# Reading an antibody interface with a phage protein

The starting design is an antibody Fv whose two chains, VH and VL, rest against helices of the target, a phage protein.

Target sequence: MKKNYRTAYNQLKKLGVTVYEDDDGFRISGEDNYPEVWADYYCEFGGTVLDDFGVNHKINDILEKQGLFAEWENTGVLGVAEL

Starting design: VH: EVKLHQSGAELVNPGASVKISCKAPGYTSTRLAIEWVKQRPGHGLEWIGEIFLRRGTTNYNEKFKDKATFTADTSSNTAYMQLSSLTSDDSAVYYCAKGPFNYWGQGTTVTVSS VL: DIELTQSPSSMYASLGERVTITCKASQDVDDVLNWFQQKPGKSPKTLIYHADELQDGVPSRFSGSGSGQDYSLIISSLEFEDMGIYYCLQGDELPETFGGGTKLELK

Backbone model:
Amino acid sequence: MKKNYRTAYNQLKKLGVTVYEDDDGFRISGEDNYPEVWADYYCEFGGTVLDDFGVNHKINDILEKQGLFAEWENTGVLGVAEL
Amino acid sequence: EVKLHQSGAELVNPGASVKISCKAPGYTSTRLAIEWVKQRPGHGLEWIGEIFLRRGTTNYNEKFKDKATFTADTSSNTAYMQLSSLTSDDSAVYYCAKGPFNYWGQGTTVTVSS
Amino acid sequence: DIELTQSPSSMYASLGERVTITCKASQDVDDVLNWFQQKPGKSPKTLIYHADELQDGVPSRFSGSGSGQDYSLIISSLEFEDMGIYYCLQGDELPETFGGGTKLELK
């Protein structure tokens, strides 16, 4: 895993976000939304903490600082890619 | 290489406000953080905080929370820092940098007249 | 706040000498550590990011090493243009914090 991915992974993990390491980077759970809402594909929990794509702004900020972004791979999993 | 361009030097009265700009090149993605740093002569570097241009989210060093306000204009790729209620302690060189501190602006000198 | 302690605070070195500057963090910063050079009257210039990654356009005589709490900047063979003040920064936890600086002067 490249250092920018490792840094983002570790910072998300410290924040309490559920993350999964894989061969090339990591993925973020879209199903672990208690006590804090992190990622909701259906935008059911809503409010101002999620962006228009159902991703918490804190996640987006950590990723962007490392030149990364999140996108849904399915309704329960966010993939992470380089900008 | 990303080059950040800051607004020019300011000479201001105590109690006034000043607004410093930091422009990223138009070819740069709006998916970036702008970091703000204070440097006083004989004092090291202090992190003031950051703004994420596209979403407008901010993080402030608690020390500067009541002093600095960050805004952004994504159409011009420009971040702004406003410093309020200026005192002589606010006289410094202020830098912006692209997060995570890959590239620095040229600095903006603020002088608060005594 | 994470404290960064740089050593030495200042030093003299000769051309061609190997120079090592250290930065000790008060806790593990997980390689989220940058090194900057600042020459008089200029803005800081990034040399190293992520503890050991060389910034584009920085001469290969500069390198970074370390992990956890203990990090070093190394200049393998000092050149005249390397005079200035060197700073470390941690970005692992907010607020981000700088070391106190190391002034490098020609002997």
């Amino acid at each position: 895993m490249k250092k920018n991915y490792r840094t983002a992974y570790n910072q998300l993990k410290k924040l309490g976000v559920t993350v999964y390491e894989d061969d090339d980077g990591f993925r973020i759970s879209g199903e672990d939304n208690y006590p804090e809402v992190w990622a909701d594909y259906y935008c059911e929990f809503g409010g101002t903490v999620l962006d228009d794509f159902g991703v918490n702004h804190k996640i987006n900020d950590i990723l962007e600082k490392q030149g990364l972004f999140a996108e849904w791979e399915n309704t329960g999993v966010l993939g992470v890619a380089e900008l | 290489e990303v080059k950040l361009h800051q607004s020019g030097a300011e000479l201001v009265n105590p109690g006034a406000s000043v607004k410093i700009s930091c422009k990223a090149p138009g070819y740069t993605s709006t998916r970036l953080a702008i970091e703000w740093v204070k440097q006083r002569p004989g004092h090291g570097l202090e992190w003031i905080g950051e703004i994420f241009l596209r979403r407008g989210t901010t993080n402030y060093n608690e020390k500067f929370k009541d002093k600095a306000t960050f805004t952004a204009d994504t159409s011009s790729n420009t971040a702004y820092m406003q410093l309020s209620s200026l005192t002589s302690d606010d006289s410094a060189v202020y830098y912006c940098a692209k997060g995570p501190f890959n590239y620095w602006g040229q600095g903006t000198t603020v002088t608060v007249s005594s | 706040d994470i404290e960064l302690t740089q050593s030495p605070s200042s030093m003299y070195a000769s051309l061609g000498e190997r120079v090592t500057i250290t930065c000790k963090a008060s806790q593990d910063v997980d390689d989220v550590l940058n090194w900057f050079q600042q020459k008089p009257g200029k803005s800081p210039k990034t040399l190293i990011y992520h503890a050991d990654e060389l910034q584009d356009g920085v001469p290969s005589r500069f390198s970074g090493s370390g992990s956890g709490q203990d990090y070093s900047l190394i200049i393998s063979s000092l050149e005249f243009e390397d005079m200035g003040i060197y700073y470390c920064l941690q970005g692992d936890e907010l607020p981000e914090t700088f070391g106190g600086g190391t002034k490098l002067e020609l002997k």

Nothing here was measured in an experiment: the structures and binding effects are all computational predictions. Numbering runs sequentially along each chain. Binder residues carry a VH or VL label, and unlabelled residues belong to the target.

The heavy chain covers the helical stretch from H57 to K65. VH R55 forms salt bridges with D61 and E64, VH F52 lies against D61 and K65, and VH R31 touches E64 and the strand residue L83. Three glutamates, VH E35, VH E50 and VL E96, pair with K65. The light chain follows the target's N-terminal helix, where VL D31 and VL D52 pair with K3, and VL D92 with K14.

Each round makes one or two replacements in the running best and is judged against it.

## The heavy-chain loops around E64 and K65

Round 1. What happens with VH R54S/P100L, in CDR-H2 and CDR-H3?

Result: The pair is superior by the score and becomes the running best. VH R54 had no stable contact, whereas serine hydrogen-bonds to E64. VH L100 rests against K65 as proline did, and may better suit the lysine's hydrocarbon stem. The backbone of VL D92 gains a hydrogen bond to Q11, while VL E53 leaves K3. Neither replacement can be credited alone.

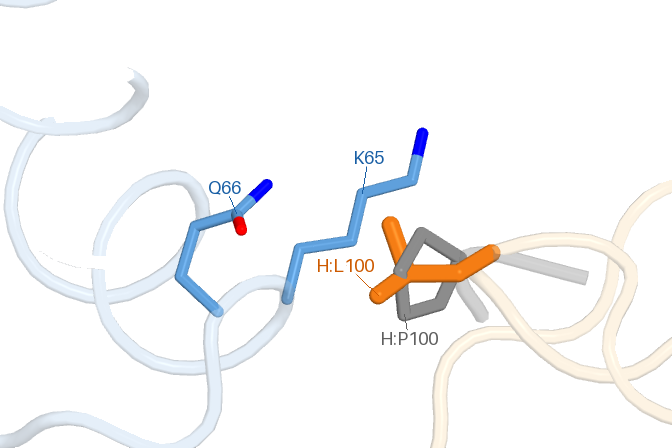
VH P100L beside K65 and Q66, with the old side chain in gray, the new one in orange and target residues in blue. Each close-up shows one of several predicted models, with close polar atoms joined by dashes; the description keeps to bonds found in a majority of the models.

Round 2. How does VH L32Y, in CDR-H1, fare?

Result: Tyrosine is superior by the score and is carried forward. Both side chains only graze E64, and two hydrogen bonds disappear, from VH S54 to E64 and from the VL G91 backbone to Q11. The contacts do not explain the gain.

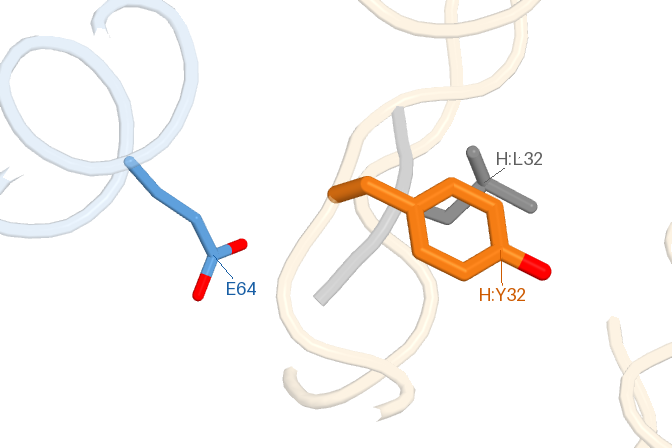
VH L32Y near target E64.

Round 3. What follows from VH R31F, next door in the same loop?

Result: By the score, this variant is inferior. Phenylalanine still lies against E64 but loses arginine's contact with L83. A long, flexible side chain may span these two residues more easily than a rigid ring.

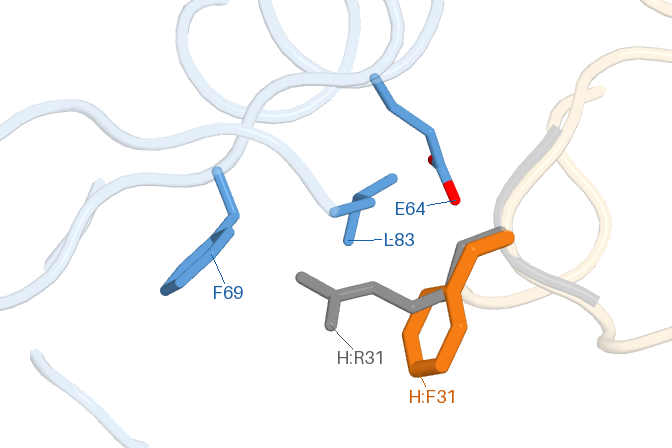
VH R31F with E64, F69 and L83.

Round 4. What does VH R55Q do in CDR-H2?

Result: The score rates it superior, so it joins the running best. Arginine had salt bridges to D61 and E64 and a hydrogen bond to the N60 backbone. Glutamine hydrogen-bonds to H57, N60 and E64 and nestles against N60, D61 and E64, while VH T57 adds close contact with D61. A smaller, neutral polar group may fit here more comfortably, even with acidic neighbours.

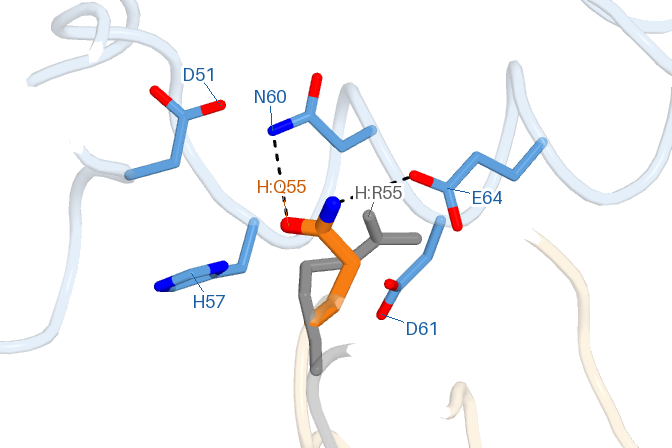
VH R55Q among H57, N60, D61 and E64.

## The D61–K65 surface and its neighbours

Round 5. How does the design respond to VH F52R with VL D30S, in CDR-H2 and CDR-L1?

Result: It is far inferior by the score. VH F52 had covered D61 and K65, and VL D30 had hydrogen-bonded to N10. The variant cannot be placed reliably on the target, so its contacts are unknown and the two effects cannot be separated.

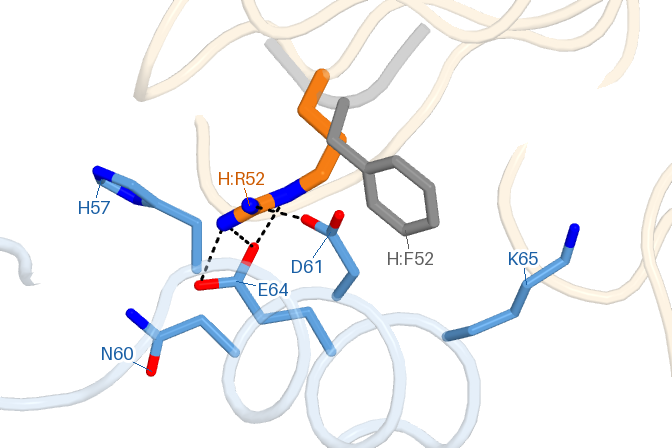
VH F52R with D61, E64 and K65.

Round 6. What comes of VH R31N in CDR-H1?

Result: Asparagine proves far inferior by the score. It holds neither E64 nor L83, and the binder shifts on the target. VH Q55 also loses its contacts with D61 and E64, suggesting that arginine's reach helps position the neighbouring loop.

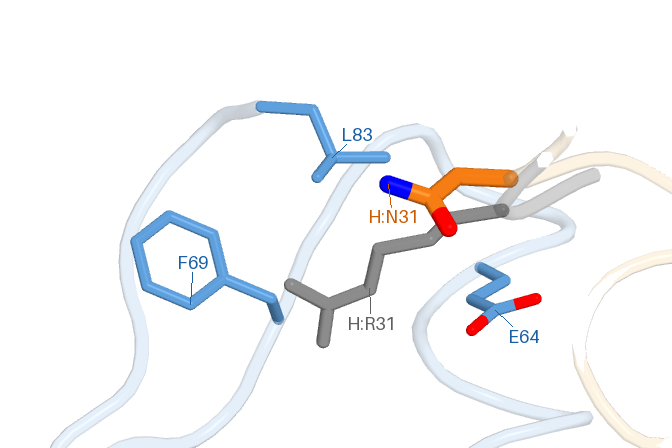
VH R31N with E64, F69 and L83.

Round 7. And VH R31I at the same position?

Result: This too is far inferior by the score. Isoleucine touches E64 but misses L83. VH Q55 lets go of E64 and trades packing against D61 for a hydrogen bond, while both it and VH T57 settle against H57. Touching E64 from this position appears insufficient.

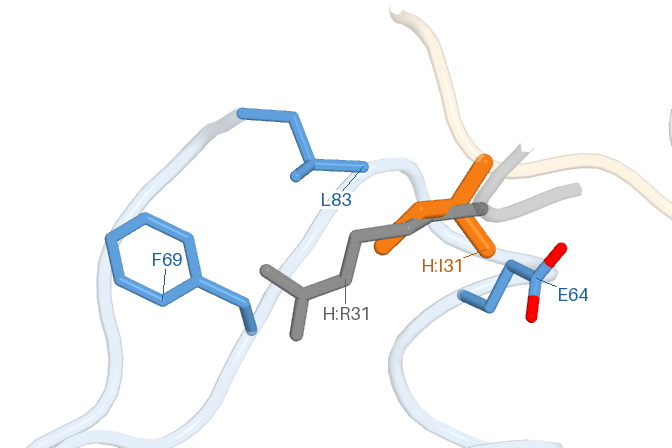
VH R31I with E64, F69 and L83.

Round 8. What is the effect of VH Q55R/L100K, in CDR-H2 and CDR-H3?

Result: The score finds the pair far inferior. Arginine recovers its salt bridges to D61 and E64, but VH T57 no longer packs against D61. Lysine only brushes K65 and Q66, where leucine lay against K65. Undoing round 4 probably costs something, and placing a positive charge beside K65 may add to it.

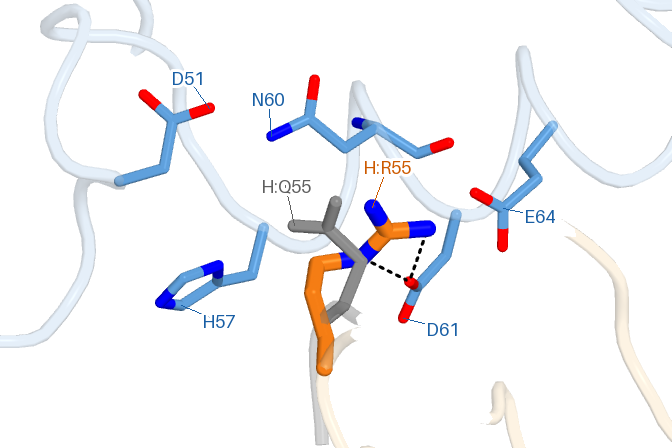
VH Q55R among H57, N60, D61 and E64.

Round 9. Where does VH F52V, in CDR-H2, leave the design?

Result: It comes out far inferior by the score. No dependable binding arrangement is predicted. Valine is hydrophobic but probably too small to replace the ring that covered D61 and K65.

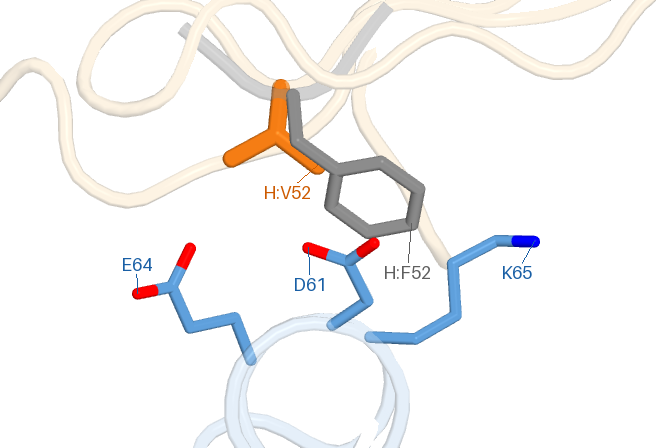
VH F52V with D61, E64 and K65, the variant laid onto the earlier design's pose.

## The N-terminal helix and the H57 edge

Round 10. What does VL D92P do in CDR-L3?

Result: Proline is far inferior by the score. Aspartate formed a salt bridge with K14, whereas proline just skims Q11. VL E93 takes over the pairing with K14 without rescuing the design, so the exact placement of the charge, or proline's constraint on the loop, may matter.

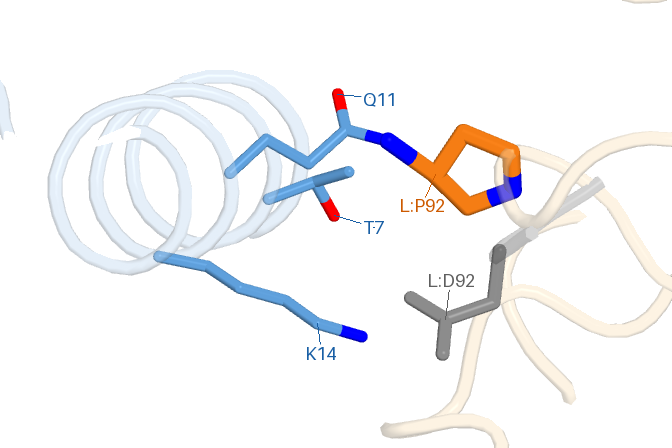
VL D92P with T7, Q11 and K14.

Round 11. How does VH Q55S, in CDR-H2, compare?

Result: The two are about level by the score, and glutamine stays. Serine touches H57 and hydrogen-bonds to D61, giving up glutamine's wider network, and VH T57 loses its packing against D61. That network therefore seems dispensable. The gain in round 4 may owe more to removing arginine's bulk or charge.

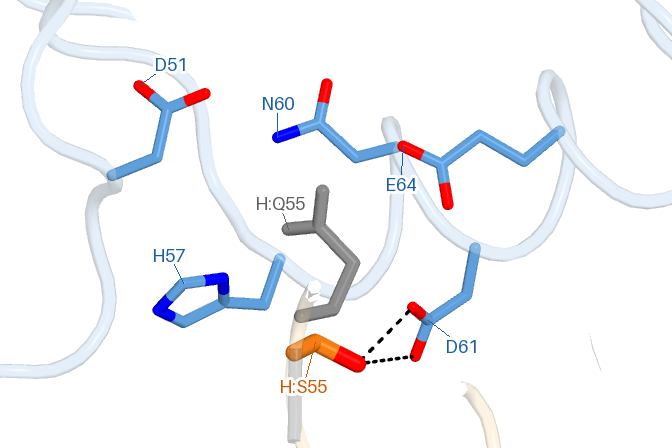
VH Q55S among H57, N60, D61 and E64.

Round 12. What happens with VL A51E in CDR-L2?

Result: The score is essentially unchanged, and alanine stays. Glutamate turns a glancing contact with K3 into a salt bridge. Since K3 already pairs with VL D31 and VL D52, another acid may have little to add.

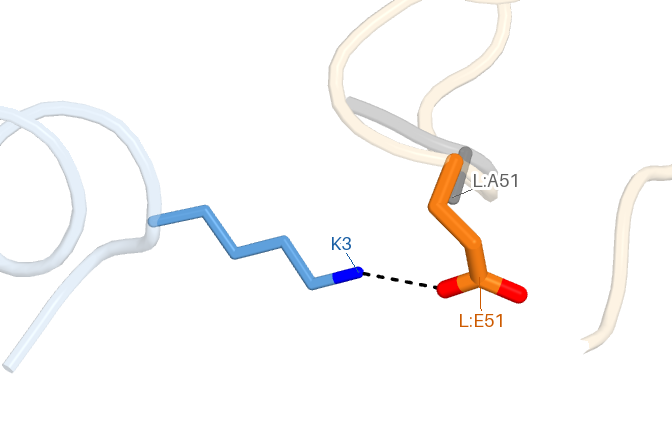
VL A51E beside target K3.

## CDR-H2 and CDR-L1

Round 13. What follows from VH F52K with VL D30W?

Result: By the score, the combination is far inferior. The original residues met D61 and K65 from VH and N10 from VL, but the variant has no trustworthy placement. Losing the phenylalanine could be enough, as round 9 suggests, so the effect of VL D30W remains unknown.

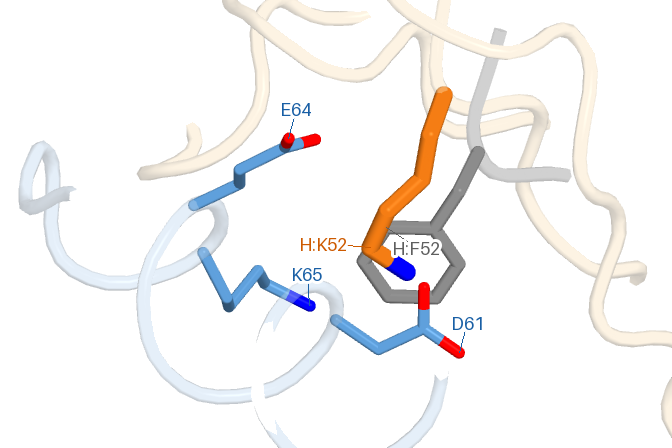
VH F52K with D61, E64 and K65.

Round 14. How does VL D31F, in CDR-L1, fare?

Result: It roughly ties with the running best by the score and is not kept. The salt bridge to K3 gives way to a ring lying against K3 and R6. Packing along their long side chains may compensate for the lost charge pair.

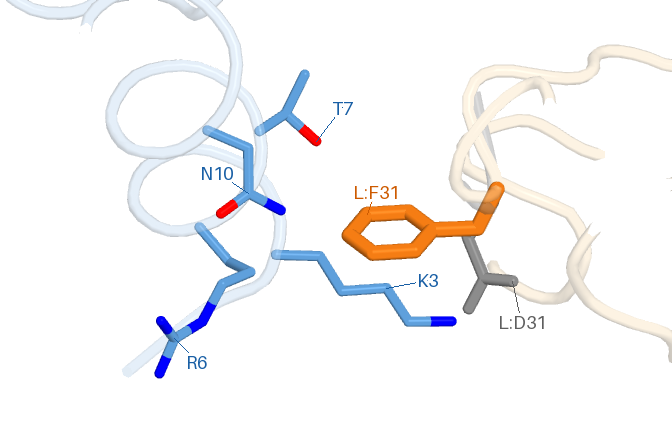
VL D31F with K3, R6, T7 and N10.

## The heavy-chain contacts from E64 to L83

Round 15. What comes of VH R31L in CDR-H1?

Result: Leucine is far inferior by the score. It keeps no stable contact where arginine met E64 and L83. VH Q55 leaves D61 and E64 for H57, and a regained hydrogen bond from VH S54 to E64 does not make up the loss. All four substitutes for VH R31 miss L83, which may be their shared weakness.

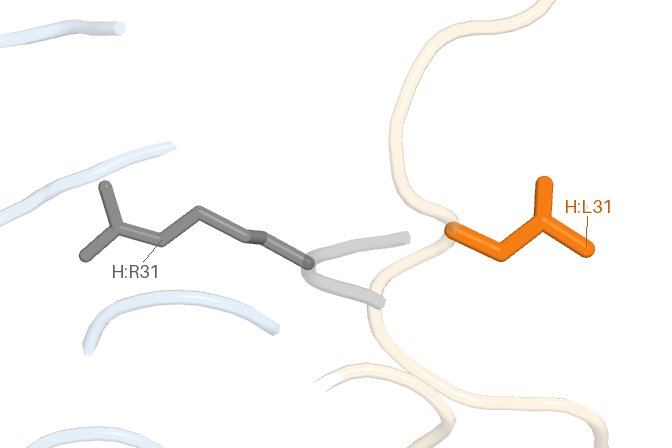
VH R31L, with the old binder laid onto the new pose and no target residue close enough to draw.

Round 16. What is the effect of VH F52W in CDR-H2?

Result: The score rates tryptophan far inferior. Again the complex cannot be modelled with confidence. With both a smaller hydrophobic residue and a larger ring faring badly, the surface over D61 and K65 seems to need phenylalanine's particular size and shape.

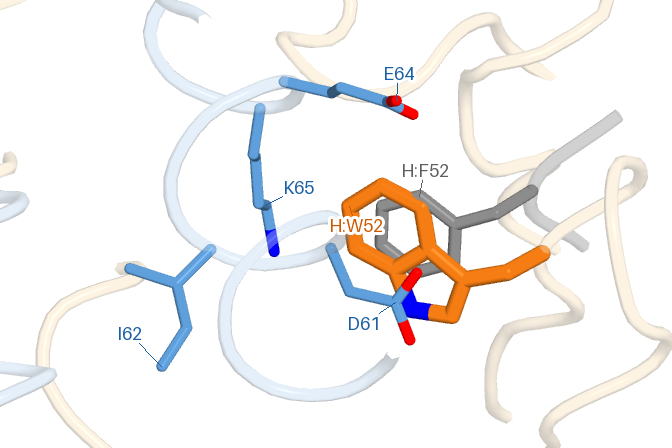
VH F52W with D61, I62, E64 and K65.

Round 17. How does the design respond to VH E50S/L100I, in CDR-H2 and CDR-H3?

Result: This pair is inferior by the score. Serine loses the glutamate's salt bridge to K65 and finds no lasting partner, while isoleucine lies against K65 as leucine did. VH Q55 also stops packing against D61. The missing salt bridge is a plausible cause, but neither replacement is tested alone.

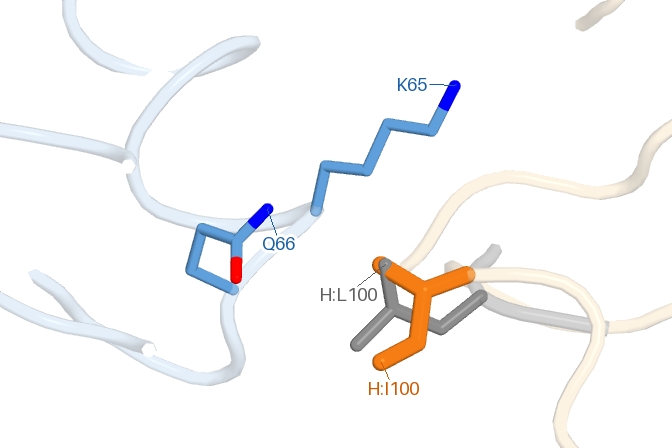
VH L100I beside K65 and Q66.

Round 18. What does VH L100K, in CDR-H3, do by itself?

Result: Lysine is inferior by the score. Leucine's packing against K65 dwindles to a light touch on K65 and Q66, and the like charges may repel. The loss is smaller than in round 8, consistent with VH Q55R adding a penalty there.

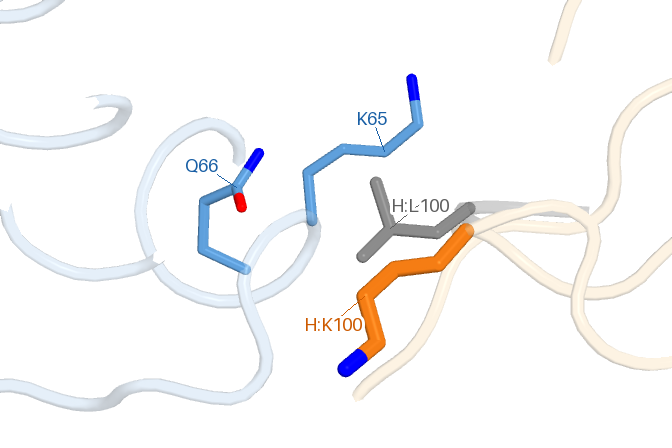
VH L100K beside K65 and Q66.

## The whole interface

The overall best is the design from round 4, carrying VH L32Y/R54S/R55Q/P100L with VL unchanged. It is far superior to the start by the score, and its interface is predicted with confidence.

Final design: VH: EVKLHQSGAELVNPGASVKISCKAPGYTSTRYAIEWVKQRPGHGLEWIGEIFLSQGTTNYNEKFKDKATFTADTSSNTAYMQLSSLTSDDSAVYYCAKGLFNYWGQGTTVTVSS VL: DIELTQSPSSMYASLGERVTITCKASQDVDDVLNWFQQKPGKSPKTLIYHADELQDGVPSRFSGSGSGQDYSLIISSLEFEDMGIYYCLQGDELPETFGGGTKLELK

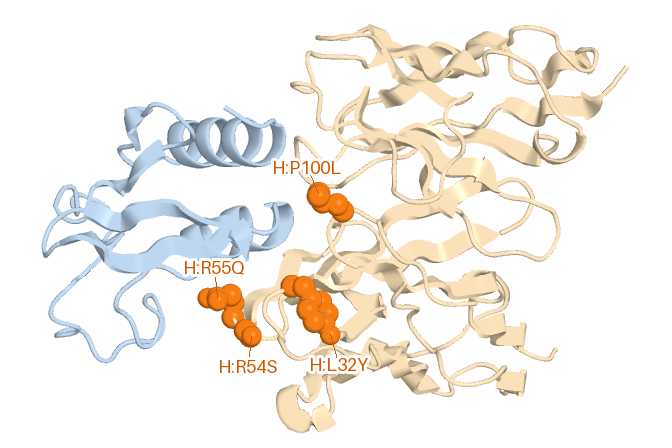
The final complex, with the target in pale blue, the binder in pale orange and side chains that differ from the start as orange spheres.

The predictions favor a binder that surrounds K65 with acids, at VH E35, VH E50 and VL E96, and with nonpolar packing from VH F52 and VH L100. They favor arginine at VH 31, reaching both E64 and L83, and a neutral polar residue, glutamine or serine, at VH 55 beside H57 and D61. Tyrosine is preferred to leucine at VH 32, for reasons the contacts leave open. On the N-terminal helix, aspartate at VL 92 suits K14, while the K3 region is more tolerant, accepting an extra acid or an aromatic ring with little change.

The predictions argue against replacing VH R31 or VH F52, and against arginine at VH 55, lysine at VH 100 and proline at VL 92. On this target, an added salt bridge does not by itself improve predicted binding, and the fit of each side chain appears to matter at least as much as its charge.